Target, the sulfurtransferase TusA from Alphaproteobacteria: MKDSVENYEIILDTSGTECPIPVLKARRLTSTLKDGTIVKIIATDPLAEADFQHYCSQSNYEYLSCHKQNGKIIIRYKFKNI

Starting antibody Fv, with the heavy chain (HC) and light chain (LC) each numbered sequentially: VH: QVQLQESGPGLVKPSETLSLTCTVSGFSVSKGEWHWVRQAPGKGLEWLGVIIRGTKAYYNTPFTSRLTISVDTSKNQFSLKLSSVTAADTAVYYCARLTDSGEIHWGQGTLVTVSS VL: EIVLTQSPDFQSVTPKEKVTITCRASQSVESDLHWYQQKPDQSPKLLIKHASTLQSGIPSRFSGSGSGTDFTLTINSLEAEDAATYYCQQDYNSPITFGQGTKLEIK

The predicted pose of the binder on its target:
Amino acid sequence: MKDSVENYEIILDTSGTECPIPVLKARRLTSTLKDGTIVKIIATDPLAEADFQHYCSQSNYEYLSCHKQNGKIIIRYKFKNI
Amino acid sequence: QVQLQESGPGLVKPSETLSLTCTVSGFSVSKGEWHWVRQAPGKGLEWLGVIIRGTKAYYNTPFTSRLTISVDTSKNQFSLKLSSVTAADTAVYYCARLTDSGEIHWGQGTLVTVSS
Amino acid sequence: EIVLTQSPDFQSVTPKEKVTITCRASQSVESDLHWYQQKPDQSPKLLIKHASTLQSGIPSRFSGSGSGTDFTLTINSLEAEDAATYYCQQDYNSPITFGQGTKLEIK
Repeated sequence: MKDSVENYEIILDTSGTECPIPVLKARRLTSTLKDGTIVKIIATDPLAEADFQHYCSQSNYEYLSCHKQNGKIIIRYKFKNI
Repeated sequence: QVQLQESGPGLVKPSETLSLTCTVSGFSVSKGEWHWVRQAPGKGLEWLGVIIRGTKAYYNTPFTSRLTISVDTSKNQFSLKLSSVTAADTAVYYCARLTDSGEIHWGQGTLVTVSS
Repeated sequence: EIVLTQSPDFQSVTPKEKVTITCRASQSVESDLHWYQQKPDQSPKLLIKHASTLQSGIPSRFSGSGSGTDFTLTINSLEAEDAATYYCQQDYNSPITFGQGTKLEIK
């Protein structure tokens, strides 16, 4: 009974938008998120990685990863409601 | 109740820096999405920029060289500084908070006149 | 940048009539289009968010519709207190932009 239930993951596709829009959209999700939710950001603005690192640091969210795939930037972090 | 109130000089001389402060009550400035919007007399609304959770400010393109938005968490305030002003910067300046649920709380607005 | 063009710029309207204001975006904003009311010497007031969601406390005579590039604000039975300037606003992409405004007056 200790099998991890798949973490709830919200995908936010911000492709084609420029900063600050990706972070604005991510912040606006927080009213609907449960503690521990994994947020996956899909972005095309090269500044998004730095913006989300700062956003997570200031919000005390857990920054998990950033990698590039198919010309997009894929960012993951864990939402914390504390 | 979240309330926002703008303060600062109502008159600024050309070439000087316009400086405004928005005092926030009922919500922490460190957690919000904080906007500045202005409206020249008889004109429409113009978005100036935003700061999110005190991390980084983002500015509308015409203002990137002249505008600074910052947060003072100890006073629960966020601020606007616009350098090298001209008469074209005469406007009512509004601060605003956009909530997680898509609601918006506006300040009362403050008129700043740029004149010698 | 995304330009929002409203029509009409100005309209003088008889009470209890239906009023329609349009907003056209220069490119798709999906449903990230919001409507504001502004009365003289007051802050803007959000009426409709995300094209069609009525804000809490806003009378049901206000409604919004549209997606993509073409949006409409409707006031089904105009009241005297609805005399104001109305703005559409998008936050689909940076910079955030507003329409030029539509001023409604009461005959």

All structures and binding effects described here are computed, not measured.

## Mutant 1

HC Tyr58→His replaces a CDR-H2 tyrosine that lies against target Cys19, Pro20 and Asp51 and hydrogen-bonds to the aspartate. For this variant, binding to the target probably deteriorates, and the starting design is retained. The mutant cannot be placed reliably, so its contacts are unknown, but histidine may be too short to reach Asp51.

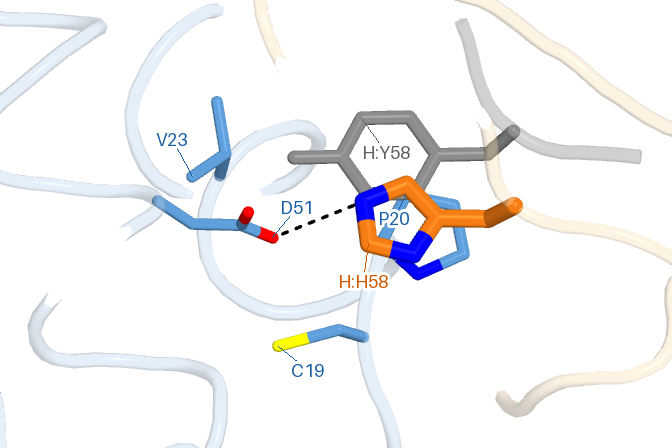
HC Tyr58→His near target Cys19, Pro20, Val23 and Asp51, with the old side chain in gray, the new one in orange and target residues in blue. In every panel, a dashed line is a polar contact in that particular model; the discussion ignores those that don't recur across predictions.

## Mutant 2

LC Asp91→Glu + Asn93→Leu alters CDR-L3. Asp91 forms a salt bridge with target Arg28, while Asn93 contacts target Thr17 and hydrogen-bonds to the backbone of Gly16 and Glu18. The predicted consequence is greatly weakened binding, and neither mutation is kept. No dependable structure emerges. Leucine cannot make the amide's hydrogen bonds and the longer glutamate may misalign the salt bridge, but their effects are not separated.

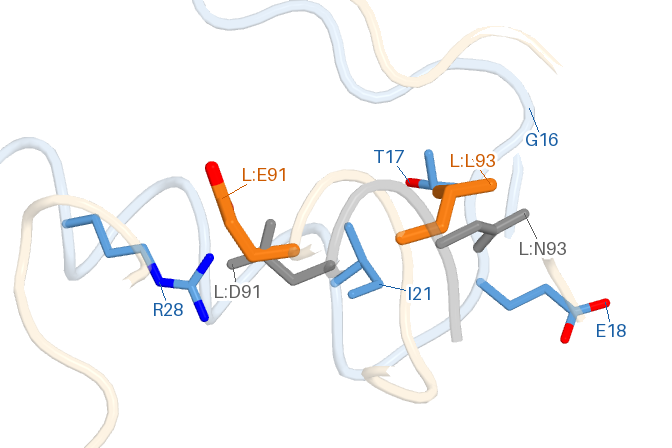
LC Asp91→Glu + Asn93→Leu, overlaid on the earlier design's pose, with target Gly16, Thr17, Glu18, Ile21 and Arg28.

## Mutant 3

LC Asp32→Thr + Asp91→Pro replaces acidic residues in CDR-L1 and CDR-L3 that pair with target Lys25 and Arg28, respectively. According to the prediction, the pair makes the binder much worse at holding the target, so the starting design stands. The binding geometry is uncertain. Neither new residue can form a salt bridge, and proline may also distort its loop.

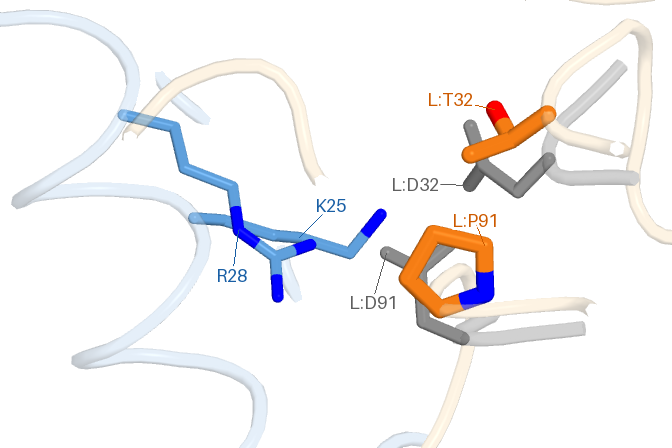
LC Asp32→Thr + Asp91→Pro, overlaid on the earlier design's pose, with target Lys25 and Arg28.

## Mutant 4

HC Ser101→Gln lengthens a CDR-H3 residue that only grazes target Ser31. For this variant, binding probably persists about unchanged, and the mutation is not adopted. Glutamine also just brushes Ser31, suggesting a peripheral position. Elsewhere, HC Thr55 gains contact with target His54, and HC Arg53 loses its hydrogen bond to target Tyr61.

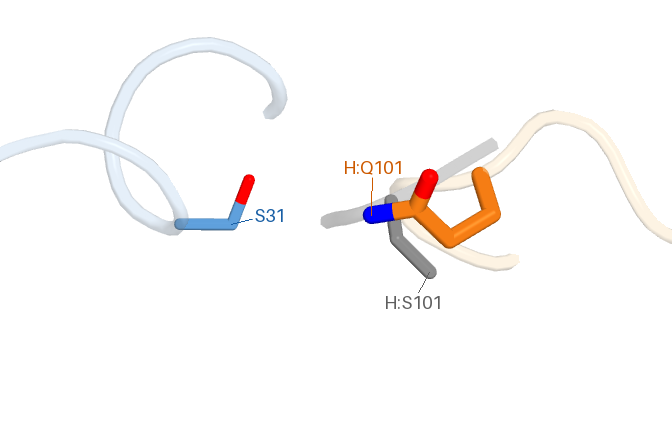
HC Ser101→Gln beside target Ser31.

## Mutant 5

HC Leu98→Val + Gly102→Tyr changes CDR-H3. Leu98 rests against target Arg28 and makes a backbone hydrogen bond to Arg27, whereas Gly102 has no consistent target contact. The predicted consequence is greatly strengthened binding, and this becomes the best design so far.

Val98 keeps the backbone bond, and Tyr102 takes over the packing against Arg28. HC Asp100 also meets Arg28, although it loses its salt bridge to Arg27. An aromatic ring suits arginine's flat, charged group and may explain the gain, but the tyrosine is not tested alone.

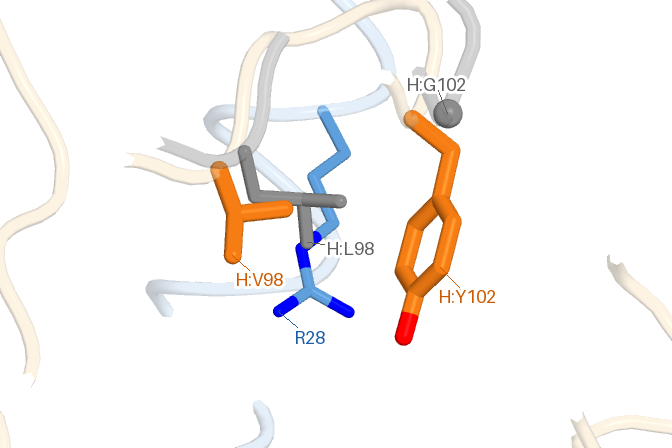
HC Leu98→Val + Gly102→Tyr around target Arg28.

## Mutant 6

HC Arg53→Asn + Asp100→Asn exchanges two charges for neutral amides. Arg53 in CDR-H2 hydrogen-bonds to target Ser59. Asp100 in CDR-H3 contacts target Arg27, Arg28 and Ser31 and hydrogen-bonds to Thr30. According to the prediction, the pair makes the binder better at holding the target, and both mutations are carried forward.

The asparagines preserve these contacts, and Asn100 adds a backbone hydrogen bond to Ser31. HC Ile52 gains contact with Arg27, and LC Ser94 bonds to the backbone of target Cys19. The added hydrogen bonds may underlie the improvement, which this mutant cannot assign to either mutation.

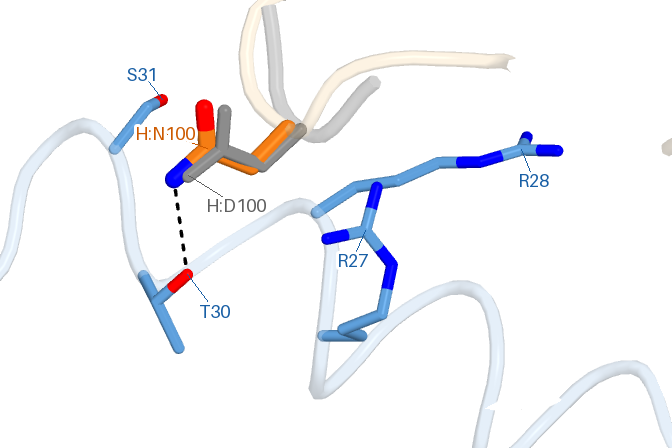
HC Asp100→Asn with target Arg27, Arg28, Thr30 and Ser31.

## Mutant 7

LC Asn93→Phe replaces the CDR-L3 amide that touches target Thr17 and bonds to the backbone of Gly16 and Glu18. For this variant, binding probably deteriorates, and Asn93 stays. Phenylalanine only skims target Gly16 and Ile21. HC Lys56 gains a salt bridge to target Asp51 and LC Tyr92 meets Thr17, but these apparently do not make up for the lost bonds to the target loop.

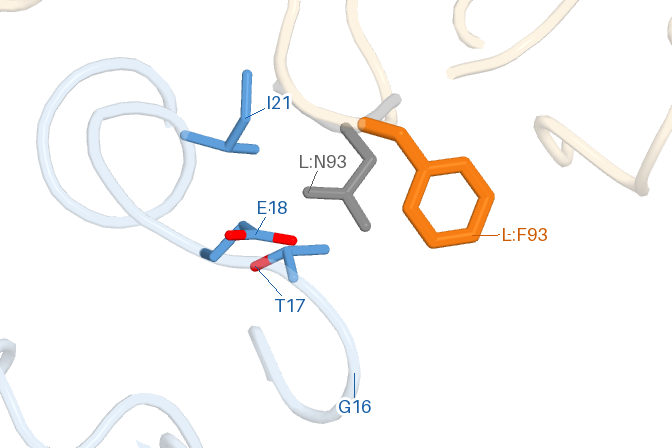
LC Asn93→Phe with target Gly16, Thr17, Glu18 and Ile21.

## Mutant 8

HC Ile52→Trp + Tyr58→His alters CDR-H2. Ile52 sits on the helical target residues Val23, Leu24 and Arg27, while Tyr58 contacts target Cys19 and Pro20 and bonds to Asp51. The predicted consequence is greatly weakened binding, and the pair is discarded.

Trp52 keeps Val23 and Leu24 but trades Arg27 for target His54 and Tyr55. His58 loses Asp51. HC Asn100 also loses contact with Arg27, and LC Ser94 its bond to Cys19. The bulky indole may shift the interface, compounding a histidine substitution that is already unfavorable in mutant 1.

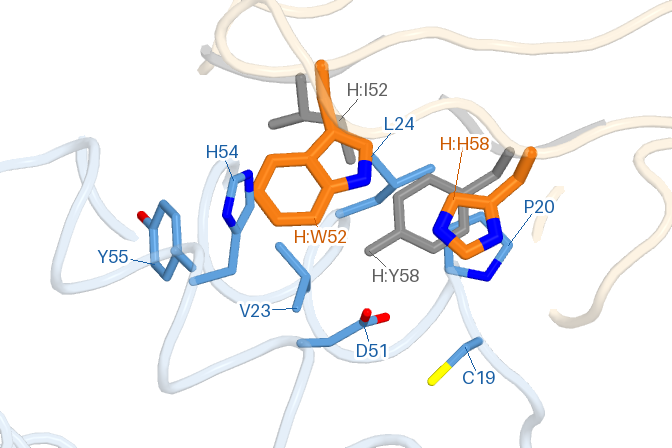
HC Ile52→Trp + Tyr58→His with target Cys19, Pro20, Val23, Leu24, Asp51, His54 and Tyr55.

## Mutant 9

HC Asn100→Trp replaces the CDR-H3 residue that lies against target Arg27 and Arg28 and hydrogen-bonds to Thr30 and Ser31. According to the prediction, it makes the binder much worse at holding the target, and Asn100 is retained. Tryptophan keeps only packing against Ser31. The site likely needs a compact polar group that can approach the helix closely enough to form hydrogen bonds.

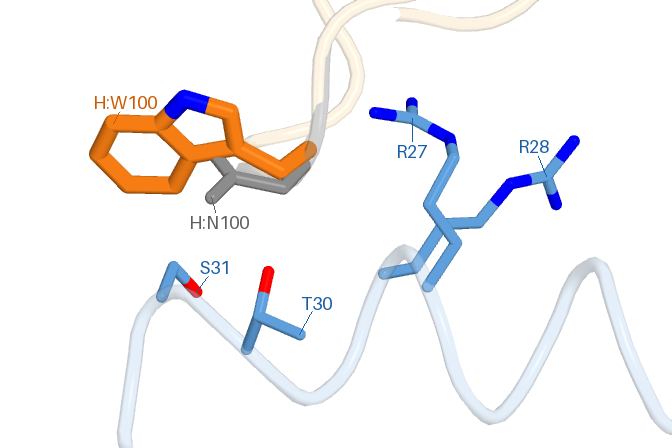
HC Asn100→Trp with target Arg27, Arg28, Thr30 and Ser31.

## Mutant 10

HC Lys56→Met changes a CDR-H2 residue that, in the best design so far, makes only glancing contact with target Asp51 and His54. For this variant, binding probably improves, and the mutation is carried forward.

Methionine settles against target Val23, Asp51, His54 and Tyr55, although HC Ile52 loses contact with target Arg27 and HC Thr55 with His54. Lysine's salt bridge to Asp51 appears in only some models, so a flexible nonpolar chain that fills this partly aromatic patch may be worth more than the charge.

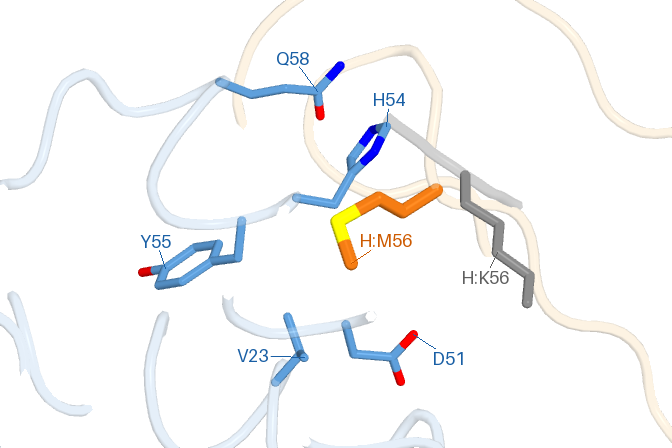
HC Lys56→Met with target Val23, Asp51, His54, Tyr55 and Gln58.

## Mutant 11

HC Met56→Ile + Asn100→Tyr replaces the methionine spanning target Val23, Asp51, His54 and Tyr55 and the asparagine that touches target Arg27 and bonds to Thr30 and Ser31. The predicted consequence is greatly weakened binding, and neither mutation is kept.

Ile56 reaches only His54, and Tyr100 leans on target Arg28 and Ser31 without the hydrogen bonds. Both may contribute: the branched isoleucine has less reach than methionine, and tyrosine repeats the aromatic bulk of mutant 9.

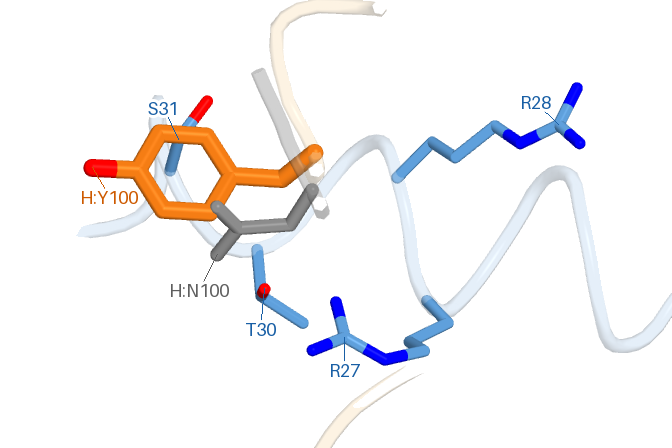
HC Asn100→Tyr with target Arg27, Arg28, Thr30 and Ser31.

## Mutant 12

LC Tyr92→Leu changes a CDR-L3 residue in marginal contact with target Thr17, Ile21 and Lys25. According to the prediction, it makes the binder worse at holding the target, so Tyr92 stays. Leucine brushes the same residues, and the contacts do not explain the loss.

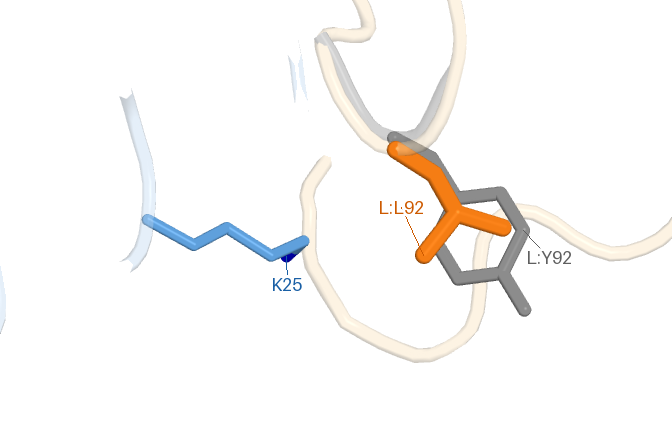
LC Tyr92→Leu beside target Lys25.

## Mutant 13

HC Asn53→Asp + Val98→Leu alters a CDR-H2 residue that hydrogen-bonds to target Ser59 and a CDR-H3 residue that now only grazes target Arg28. For this variant, binding probably deteriorates sharply, and the pair is dropped.

Asp53 exchanges the Ser59 bond for a salt bridge to target Arg27, while Leu98 remains at the edge of Arg28. HC Ile52 gains Arg27 but loses target Val23, and HC Asn100 loses its hold on target Ser31. The new charge pair may come at the expense of these other contacts, although the leucine could share responsibility.

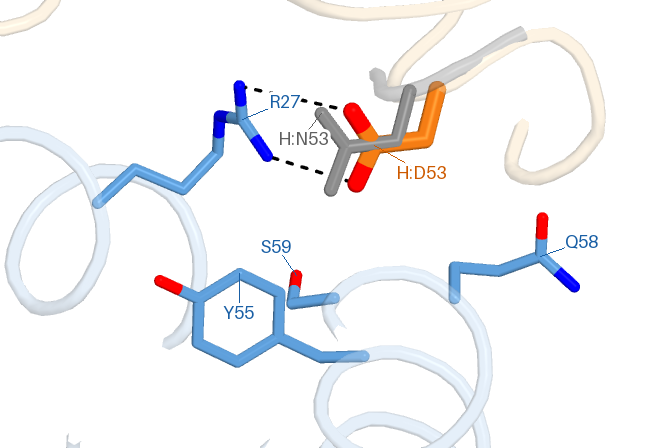
HC Asn53→Asp with target Arg27, Tyr55, Gln58 and Ser59.

## Mutant 14

HC Tyr58→Phe + Thr99→Val removes a hydroxyl from each position. Tyr58 contacts target Cys19 and Pro20 and bonds to Asp51, while Thr99 in CDR-H3 scarcely meets target Arg28. The predicted consequence is weakened binding, and neither mutation is adopted.

Phe58 keeps Cys19 and Pro20 but loses Asp51, and Val99 just reaches target Arg27. HC Met56 also loses target Val23, and HC Asn100 its backbone bond to target Ser31. The missing bond to Asp51 is a plausible cause, though Val99 may contribute.

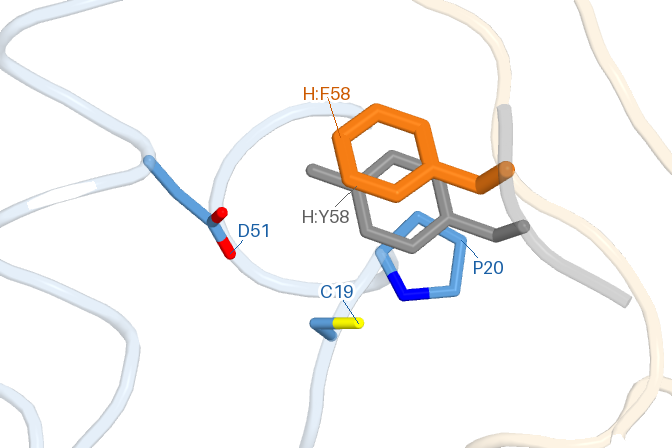
HC Tyr58→Phe with target Cys19, Pro20 and Asp51.

## Mutant 15

HC Asn53→Arg restores the starting residue where asparagine hydrogen-bonds to target Ser59. According to the prediction, it makes the binder no appreciably better or worse at holding the target, and Asn53 remains.

Arginine bonds to target Tyr55, Ser59 and Tyr61 and lies against Gln58. Among other shifts, HC Ile52 loses target Leu24, and HC Met56 loses target Val23 and Asp51, so gains and losses may cancel. This hints that HC Asp100→Asn matters more in mutant 6, although the background differs.

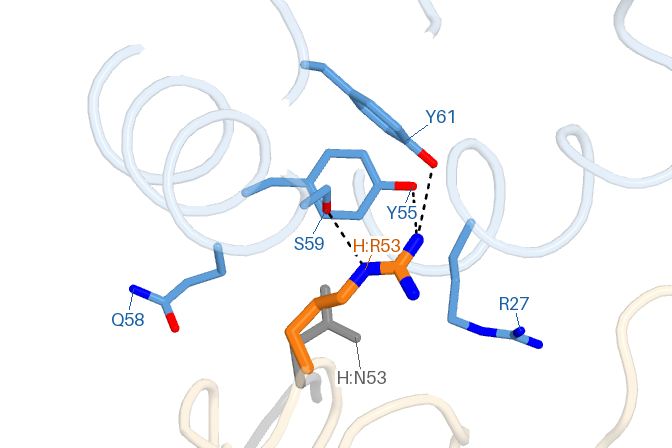
HC Asn53→Arg with target Arg27, Tyr55, Gln58, Ser59 and Tyr61.

## Mutant 16

HC Tyr58→Met puts a flexible chain in place of the ring that contacts target Cys19 and Pro20 and bonds to Asp51. For this variant, binding probably deteriorates sharply, and Tyr58 is retained.

Methionine touches Cys19, Pro20 and target Val23 but not Asp51. HC Asn100 gains a hydrogen bond to target Arg27 and loses its backbone bond to Ser31. Together with the histidine and phenylalanine mutants, this suggests that the site favors both a rigid ring and a hydroxyl that reaches Asp51.

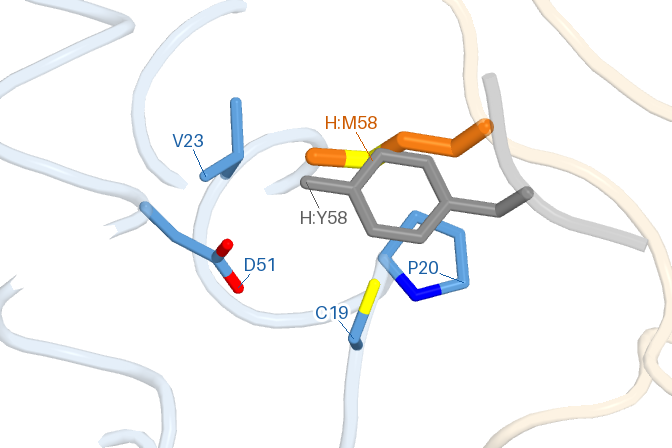
HC Tyr58→Met with target Cys19, Pro20, Val23 and Asp51.

## Final design

The best design overall is mutant 10: VH: QVQLQESGPGLVKPSETLSLTCTVSGFSVSKGEWHWVRQAPGKGLEWLGVIINGTMAYYNTPFTSRLTISVDTSKNQFSLKLSSVTAADTAVYYCARVTNSYEIHWGQGTLVTVSS VL: EIVLTQSPDFQSVTPKEKVTITCRASQSVESDLHWYQQKPDQSPKLLIKHASTLQSGIPSRFSGSGSGTDFTLTINSLEAEDAATYYCQQDYNSPITFGQGTKLEIK

It carries HC Arg53→Asn + Lys56→Met + Leu98→Val + Asp100→Asn + Gly102→Tyr and is predicted to bind far better than the starting design, with a confidently modelled interface.

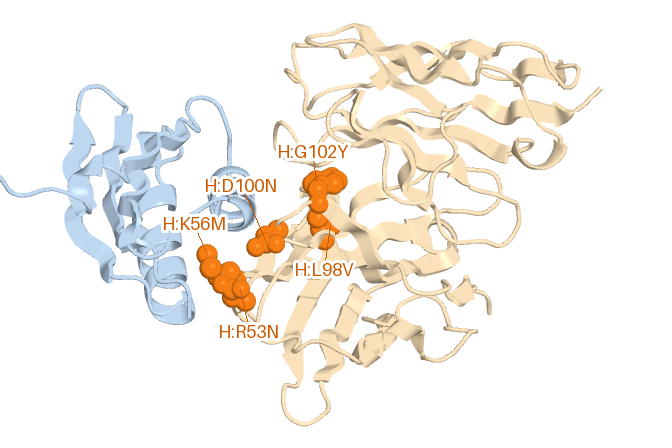
The final complex, with the target in pale blue, the binder in pale orange and side chains that differ from the start as orange spheres.

## What the predictions favor

The predictions favor nonpolar packing on target Pro20, Val23 and Leu24, supplied by HC Trp47, Val50 and Ile52, although the first two are never varied. HC position 56 is best served by a long, flexible nonpolar chain that extends this packing to target His54 and Tyr55. HC position 58 favors tyrosine, which bonds to target Asp51.

Target Arg28 is held by the ring of HC Tyr102, introduced alongside the smaller Val98, and by salt bridges from HC Glu33 and LC Asp91, none of which is tested in isolation. Compact amides are favored at HC position 100, facing target Thr30 and Ser31, and at LC position 93, facing the backbone of target Gly16 and Glu18. HC position 53 accepts asparagine or arginine, both bonding to target Ser59, and LC position 92 prefers tyrosine to leucine.

The predictions argue against large aromatics at HC position 100, nonpolar residues at LC position 93 and replacement of HC Tyr58. On the evidence of paired mutations only, they also disfavor HC Trp52, Asp53 and Ile56 and replacement of LC Asp32 or Asp91. An added salt bridge is not enough to improve predicted binding when it comes with lost packing and hydrogen bonds.